Student: Which surface of the target does this minibinder cover?

Tutor: It lies across helices, loops and a strand of an HK97 gp10 family phage protein from Alphaproteobacteria. All structures and binding outcomes here are computed, with no experiment behind them.

Student: The target sequence is: MSVLKSLKLSDAKPTAQAKTPVERGREKLVENLALQKQLAESTIAGTVFDSPKHFVMRTNGEGARVRVEIPRRVRKGWFEDGSRTTHFIMHYGGRPLEIAKGKTAIEVGSLPKLPMLIDSLIEAVRAGELDSAIATAAAERGRLLNRSAKPKAT

The 92-residue starting binder is: RENLNITIEMEELSDDRYAFKLTPDDGSTYYFTLRDDEERFRYRVEKLYYNGREIEVDEEIQEIVNMAYTDFREEGDMEFFELFVEYMERRQ

How would the binder mutations D71→G/E86→P change the interaction?

Tutor: Predicted binding stays about the same, so the start remains the parent. In helix 1, G71 gives up a salt bridge to target R141, while position 86 in helix 2 has little contact to lose. The pose shifts and binder E74 pairs with target R75, perhaps compensating.

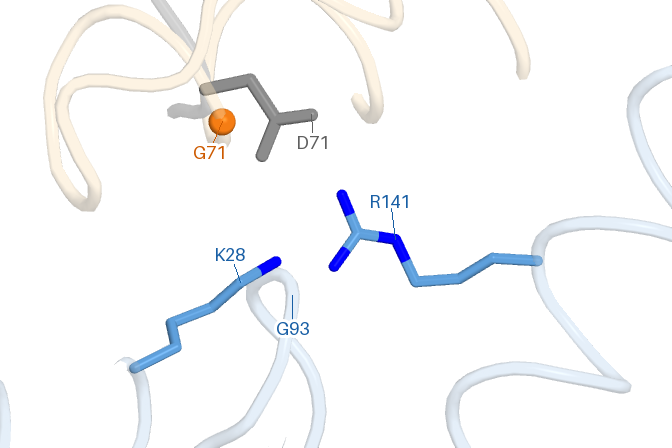
D71→G near target K28, G93 and R141, with the old residue gray, the new orange and the target's blue. In every panel, a dashed line is a polar contact in that particular model; the text counts only contacts that most of the models share.

Student: Would one anticipate weaker binding from F72→D/E74→D?

Tutor: Yes, weaker binding is predicted. In helix 1, F72 rests against target V56, while E74 only grazes the target. Losing that hydrophobic contact may hurt, but the variant has no reliable pose to confirm it.

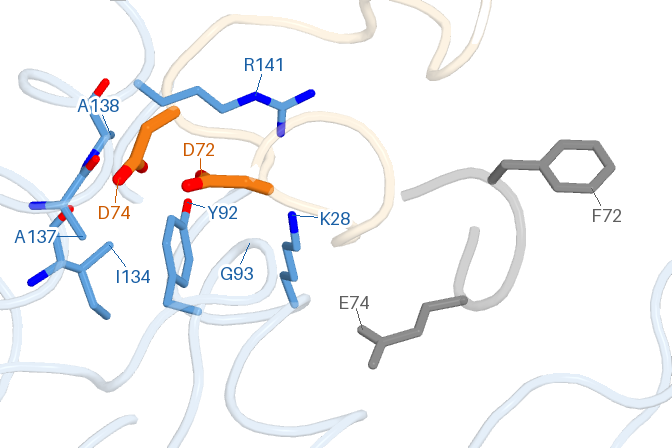
F72→D/E74→D overlaid on the parent's pose, with target K28, Y92 and R141.

Student: Any benefit from E60→A/F72→W?

Tutor: None, it's a predicted liability. Alanine cannot keep helix 1's salt bridge to target R147, and tryptophan may fit poorly against target V56. The variant cannot be placed confidently, so both explanations are tentative.

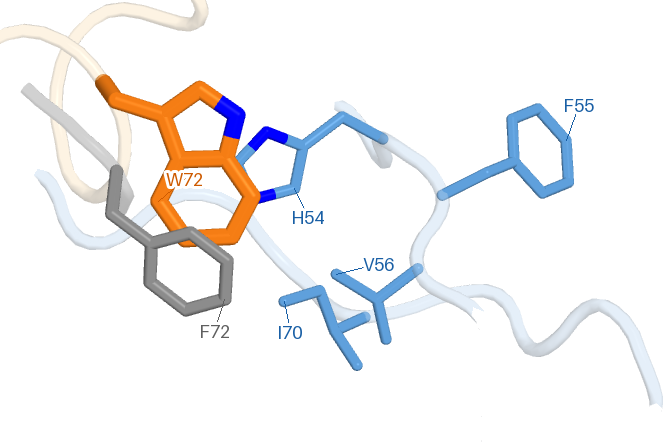
F72→W with target H54, V56 and I70.

Student: Does F41→Y/E75→L bring stronger binding?

Tutor: Yes, far stronger in the prediction, and this becomes the parent. In strand 4, Y41 keeps the ring's contacts with target R75 and H91. In helix 1, where E75 hardly reaches the target, L75 nestles against its K28, E31 and N32. Leucine plausibly suits their hydrocarbon portions, though the mutations come together and the pose shifts, with binder D71 switching from target R141 to K28.

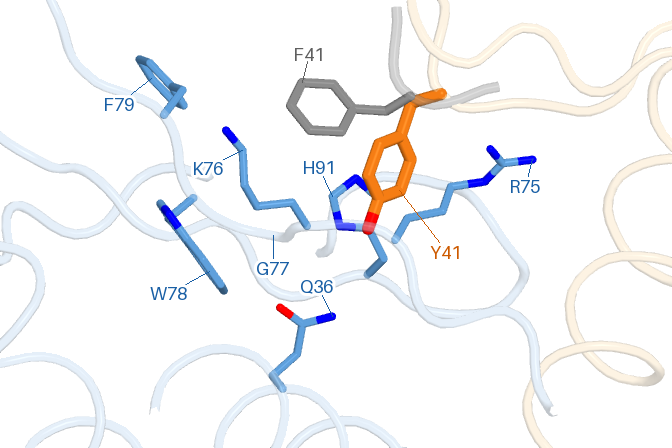
F41→Y with target R75, K76 and H91.

Student: How would Y41→P/R73→E affect binding?

Tutor: It is predicted to weaken it greatly. Binder E73 in helix 1 keeps the backbone hydrogen bond to target R73 and adds salt bridges to target R73 and R75. However, P41 loses the ring's contacts and may distort its strand, and binder E38 loses its bridge to target R73.

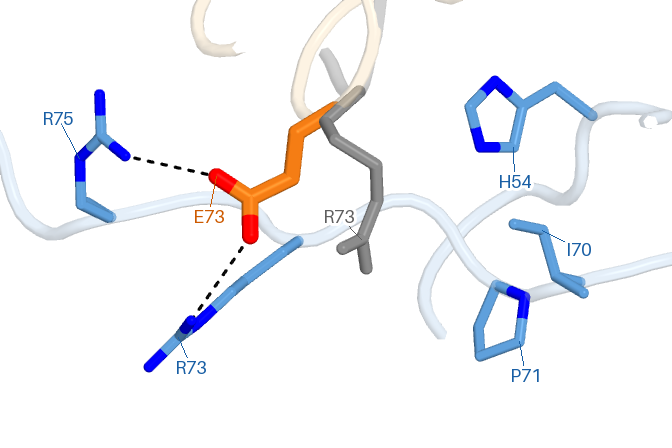
Binder R73→E with target I70, R73 and R75.

Student: Should we expect E38→P/F80→M to bind less well than the parent?

Tutor: Yes, much weaker binding is expected. M80 in helix 2 gains contact with target R141, but P38 removes a loop's salt bridge to target R73. The lost charge or a stiffened loop could be responsible.

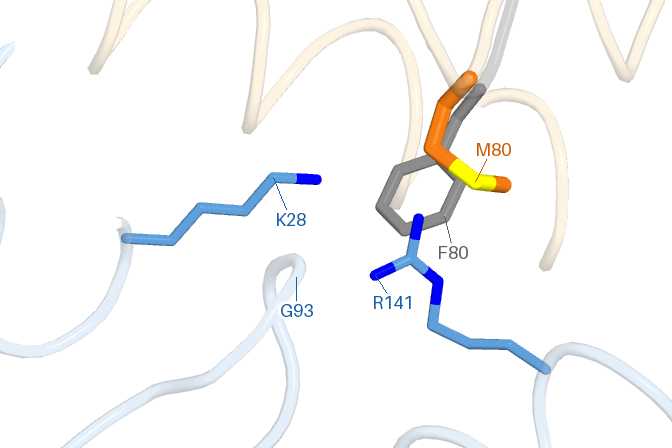
F80→M with target K28, G93 and R141.

Student: Anything to gain from R73→M/F80→D?

Tutor: No, predicted binding falls. M73 preserves the backbone bond to target R73, and D80 gains a salt bridge to target R141, while binder E79 leaves target R24. These contacts don't clearly explain the decline.

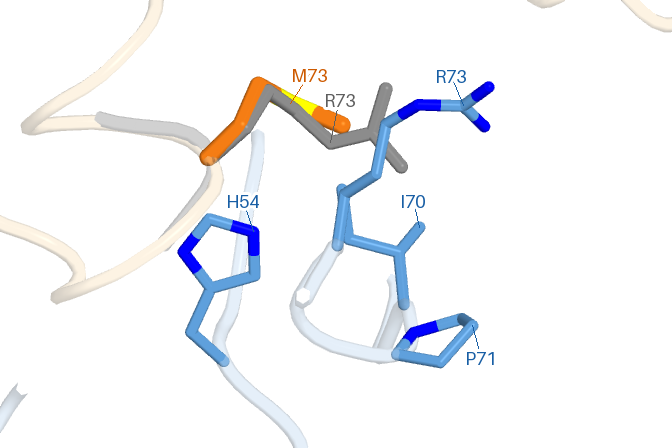
Binder R73→M with target H54, I70 and R73.

Student: Does T23→F/L83→D strengthen binding?

Tutor: Yes, modelled binding improves, making this the parent. In strand 2, F23 reaches target R65, where threonine has no lasting contact. In helix 2, D83 still touches target L145 and adds a salt bridge to target R141. Either mutation could supply the gain.

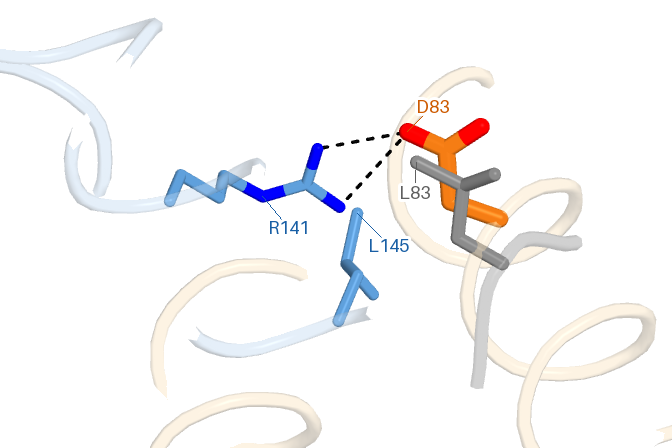
L83→D with target R141 and L145.

Student: What would E74→Y/E79→S do to the interaction?

Tutor: It would weaken it sharply, by the prediction. Y74 extends from target N32 to L35, Q36 and V74, but S79 in helix 2 surrenders salt bridges to target R24 and K28. That loss may outweigh the ring's added contacts.

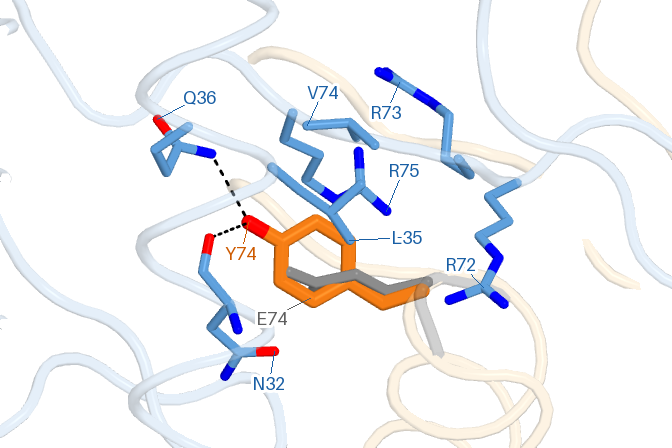
E74→Y with target N32, L35, Q36 and V74.

Student: Would one anticipate poorer binding with E60→F/E63→R?

Tutor: Yes, far poorer binding is predicted. In the parent's helix 1, E60 hydrogen-bonds to target S148 and E63 pairs with target R95. Removing acids and adding arginine beside target arginines may cause repulsion, though no dependable pose emerges.

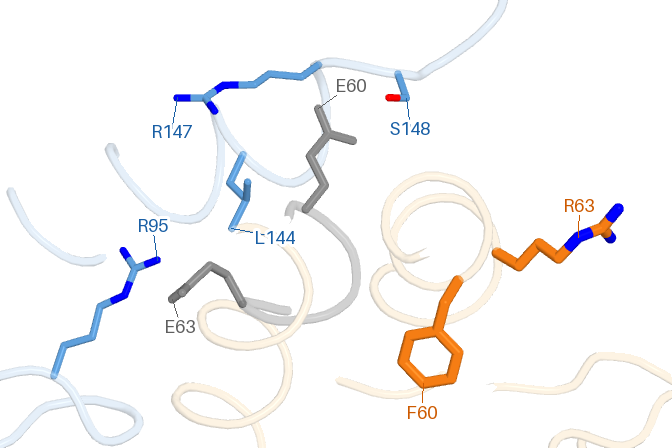
E60→F/E63→R overlaid on the parent's pose, with target R95, L144, R147 and S148.

Student: Any binding benefit from D71→E/F80→Y?

Tutor: Neither benefit nor harm is predicted, so the parent stays. E71 keeps the salt bridge to target K28, and Y80 still lies against target R141. Preserving the acid and the ring seems sufficient, although binder E79 loses its own bridge to K28.

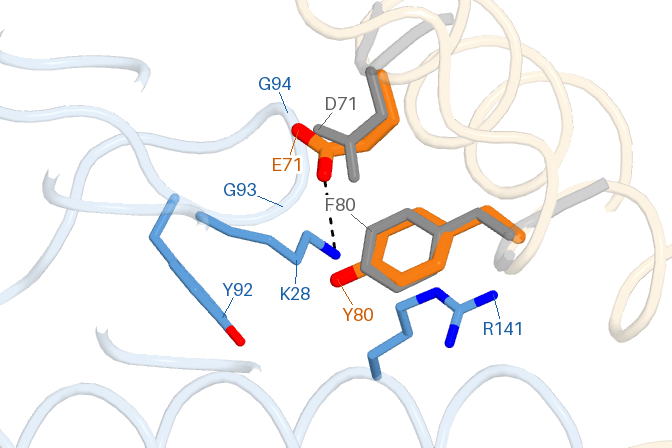
D71→E/F80→Y with target K28, G93 and R141.

Student: Does E60→Q/E74→T give stronger binding than the parent?

Tutor: Yes, stronger binding is predicted, and both mutations carry forward. Q60 trades contacts with target R147 and S148 for a hydrogen bond to the backbone of target L144. T74 leaves target N32 and hydrogen-bonds with target R72 and R73. These bonds may seat helix 1 better, even though binder E63 loses its bridge to target R95.

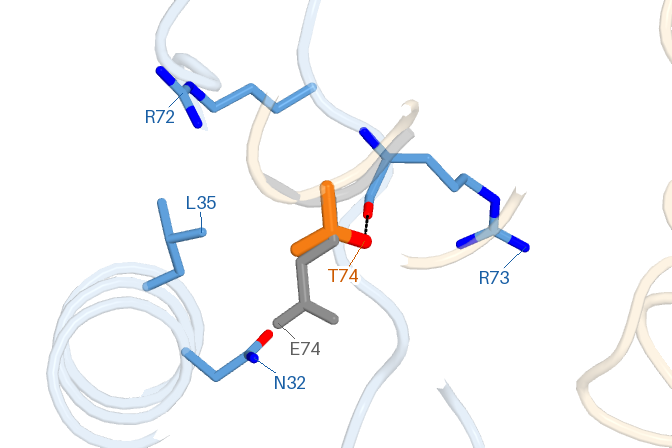
E74→T with target N32, R72 and R73.

Student: How would D77→E/D83→Y change things?

Tutor: Computed binding becomes much weaker. In the binder's loop, the longer E77 loses the salt bridge to target K28 and approaches the like-charged target E31. Y83 exchanges the salt bridge to target R141 for a hydrogen bond. Poorer charge pairing is the likely cost.

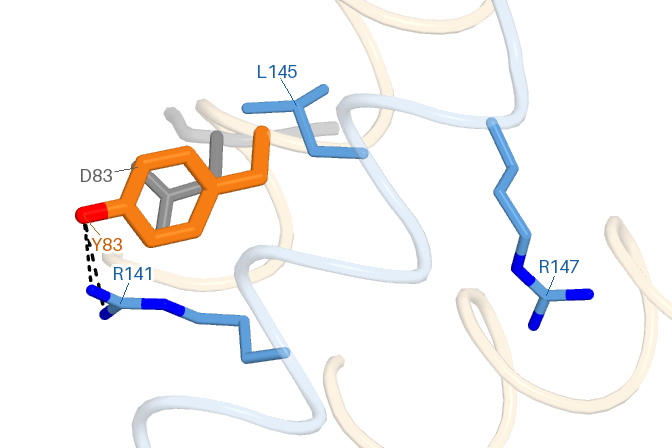
D83→Y with target R141, L145 and R147.

Student: Should we expect I8→L/Y87→R to bind less well?

Tutor: Yes, weaker binding is expected. Position 8 in strand 1 still only brushes target M57, and position 87 in helix 2 still meets target L145. Arginine may suit that leucine less than a ring does, and binder M67 and F80 both lose contact with target Y92.

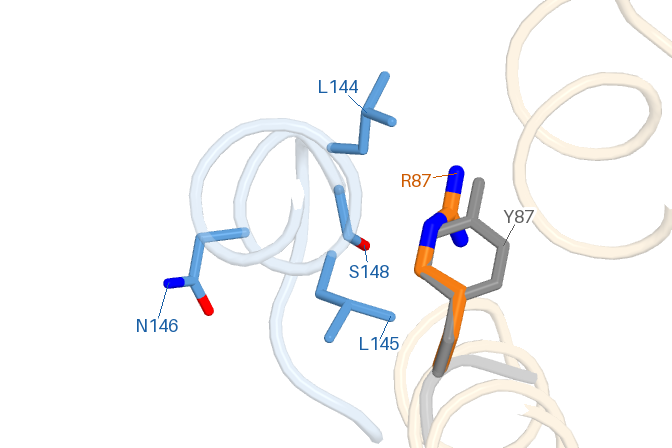
Y87→R with target L144, L145 and N146.

Student: Any advantage in R42→K/E63→F?

Tutor: None, predicted binding drops. F63 touches target R95 as well as L144, but K42 in strand 4 loses the backbone hydrogen bond to target R75. Binder D36 and Y43 also let go of that arginine, which may explain the decline.

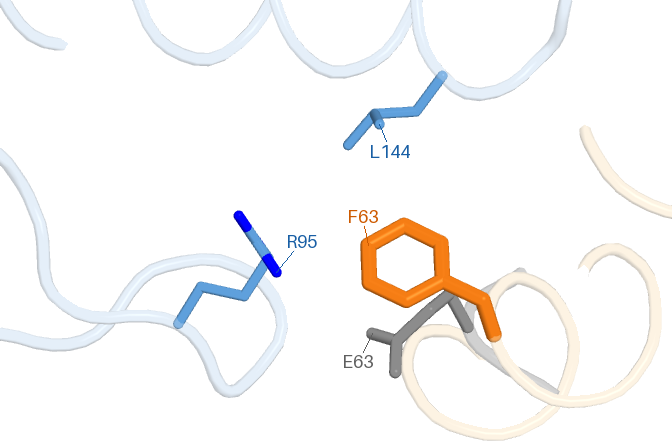
E63→F with target R95 and L144.

Student: Which design comes out best overall?

Tutor: The one carrying T23→F/F41→Y/E60→Q/E74→T/E75→L/L83→D, with a confidently modelled interface and far better predicted binding than the start. Its sequence is: RENLNITIEMEELSDDRYAFKLFPDDGSTYYFTLRDDEERYRYRVEKLYYNGREIEVDEQIQEIVNMAYTDFRTLGDMEFFEDFVEYMERRQ

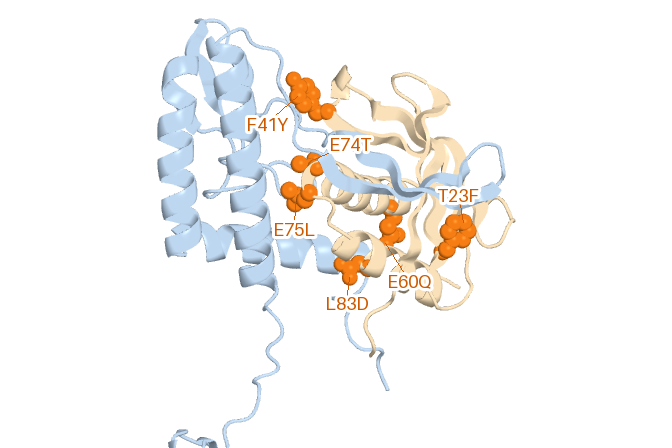
The final complex, with the target pale blue, the binder pale orange and side chains changed from the start as orange spheres.

Student: So what does this target want from a binder?

Tutor: The predictions favor acids placed to meet its basic side chains: binder D36 and E38 at target R73, binder D77 and E79 around target K28 and R24, and binder D83 at target R141. They also favor nonpolar packing, with binder Y41 on target R75, F72 on target V56, L75 against the target's K28 to N32 stretch, and Y87 on target L145. Neutral polar residues at binder 60 and 74 supply hydrogen bonds to the target backbone.

They disfavor variants with proline at binder 38 or 41, a replacement for F72, or no acid at 79 or 83. An added salt bridge is no guarantee of improvement, as the variants with acids at binder 73 and 80 show. Because the mutations come in pairs, each single-position preference remains an inference.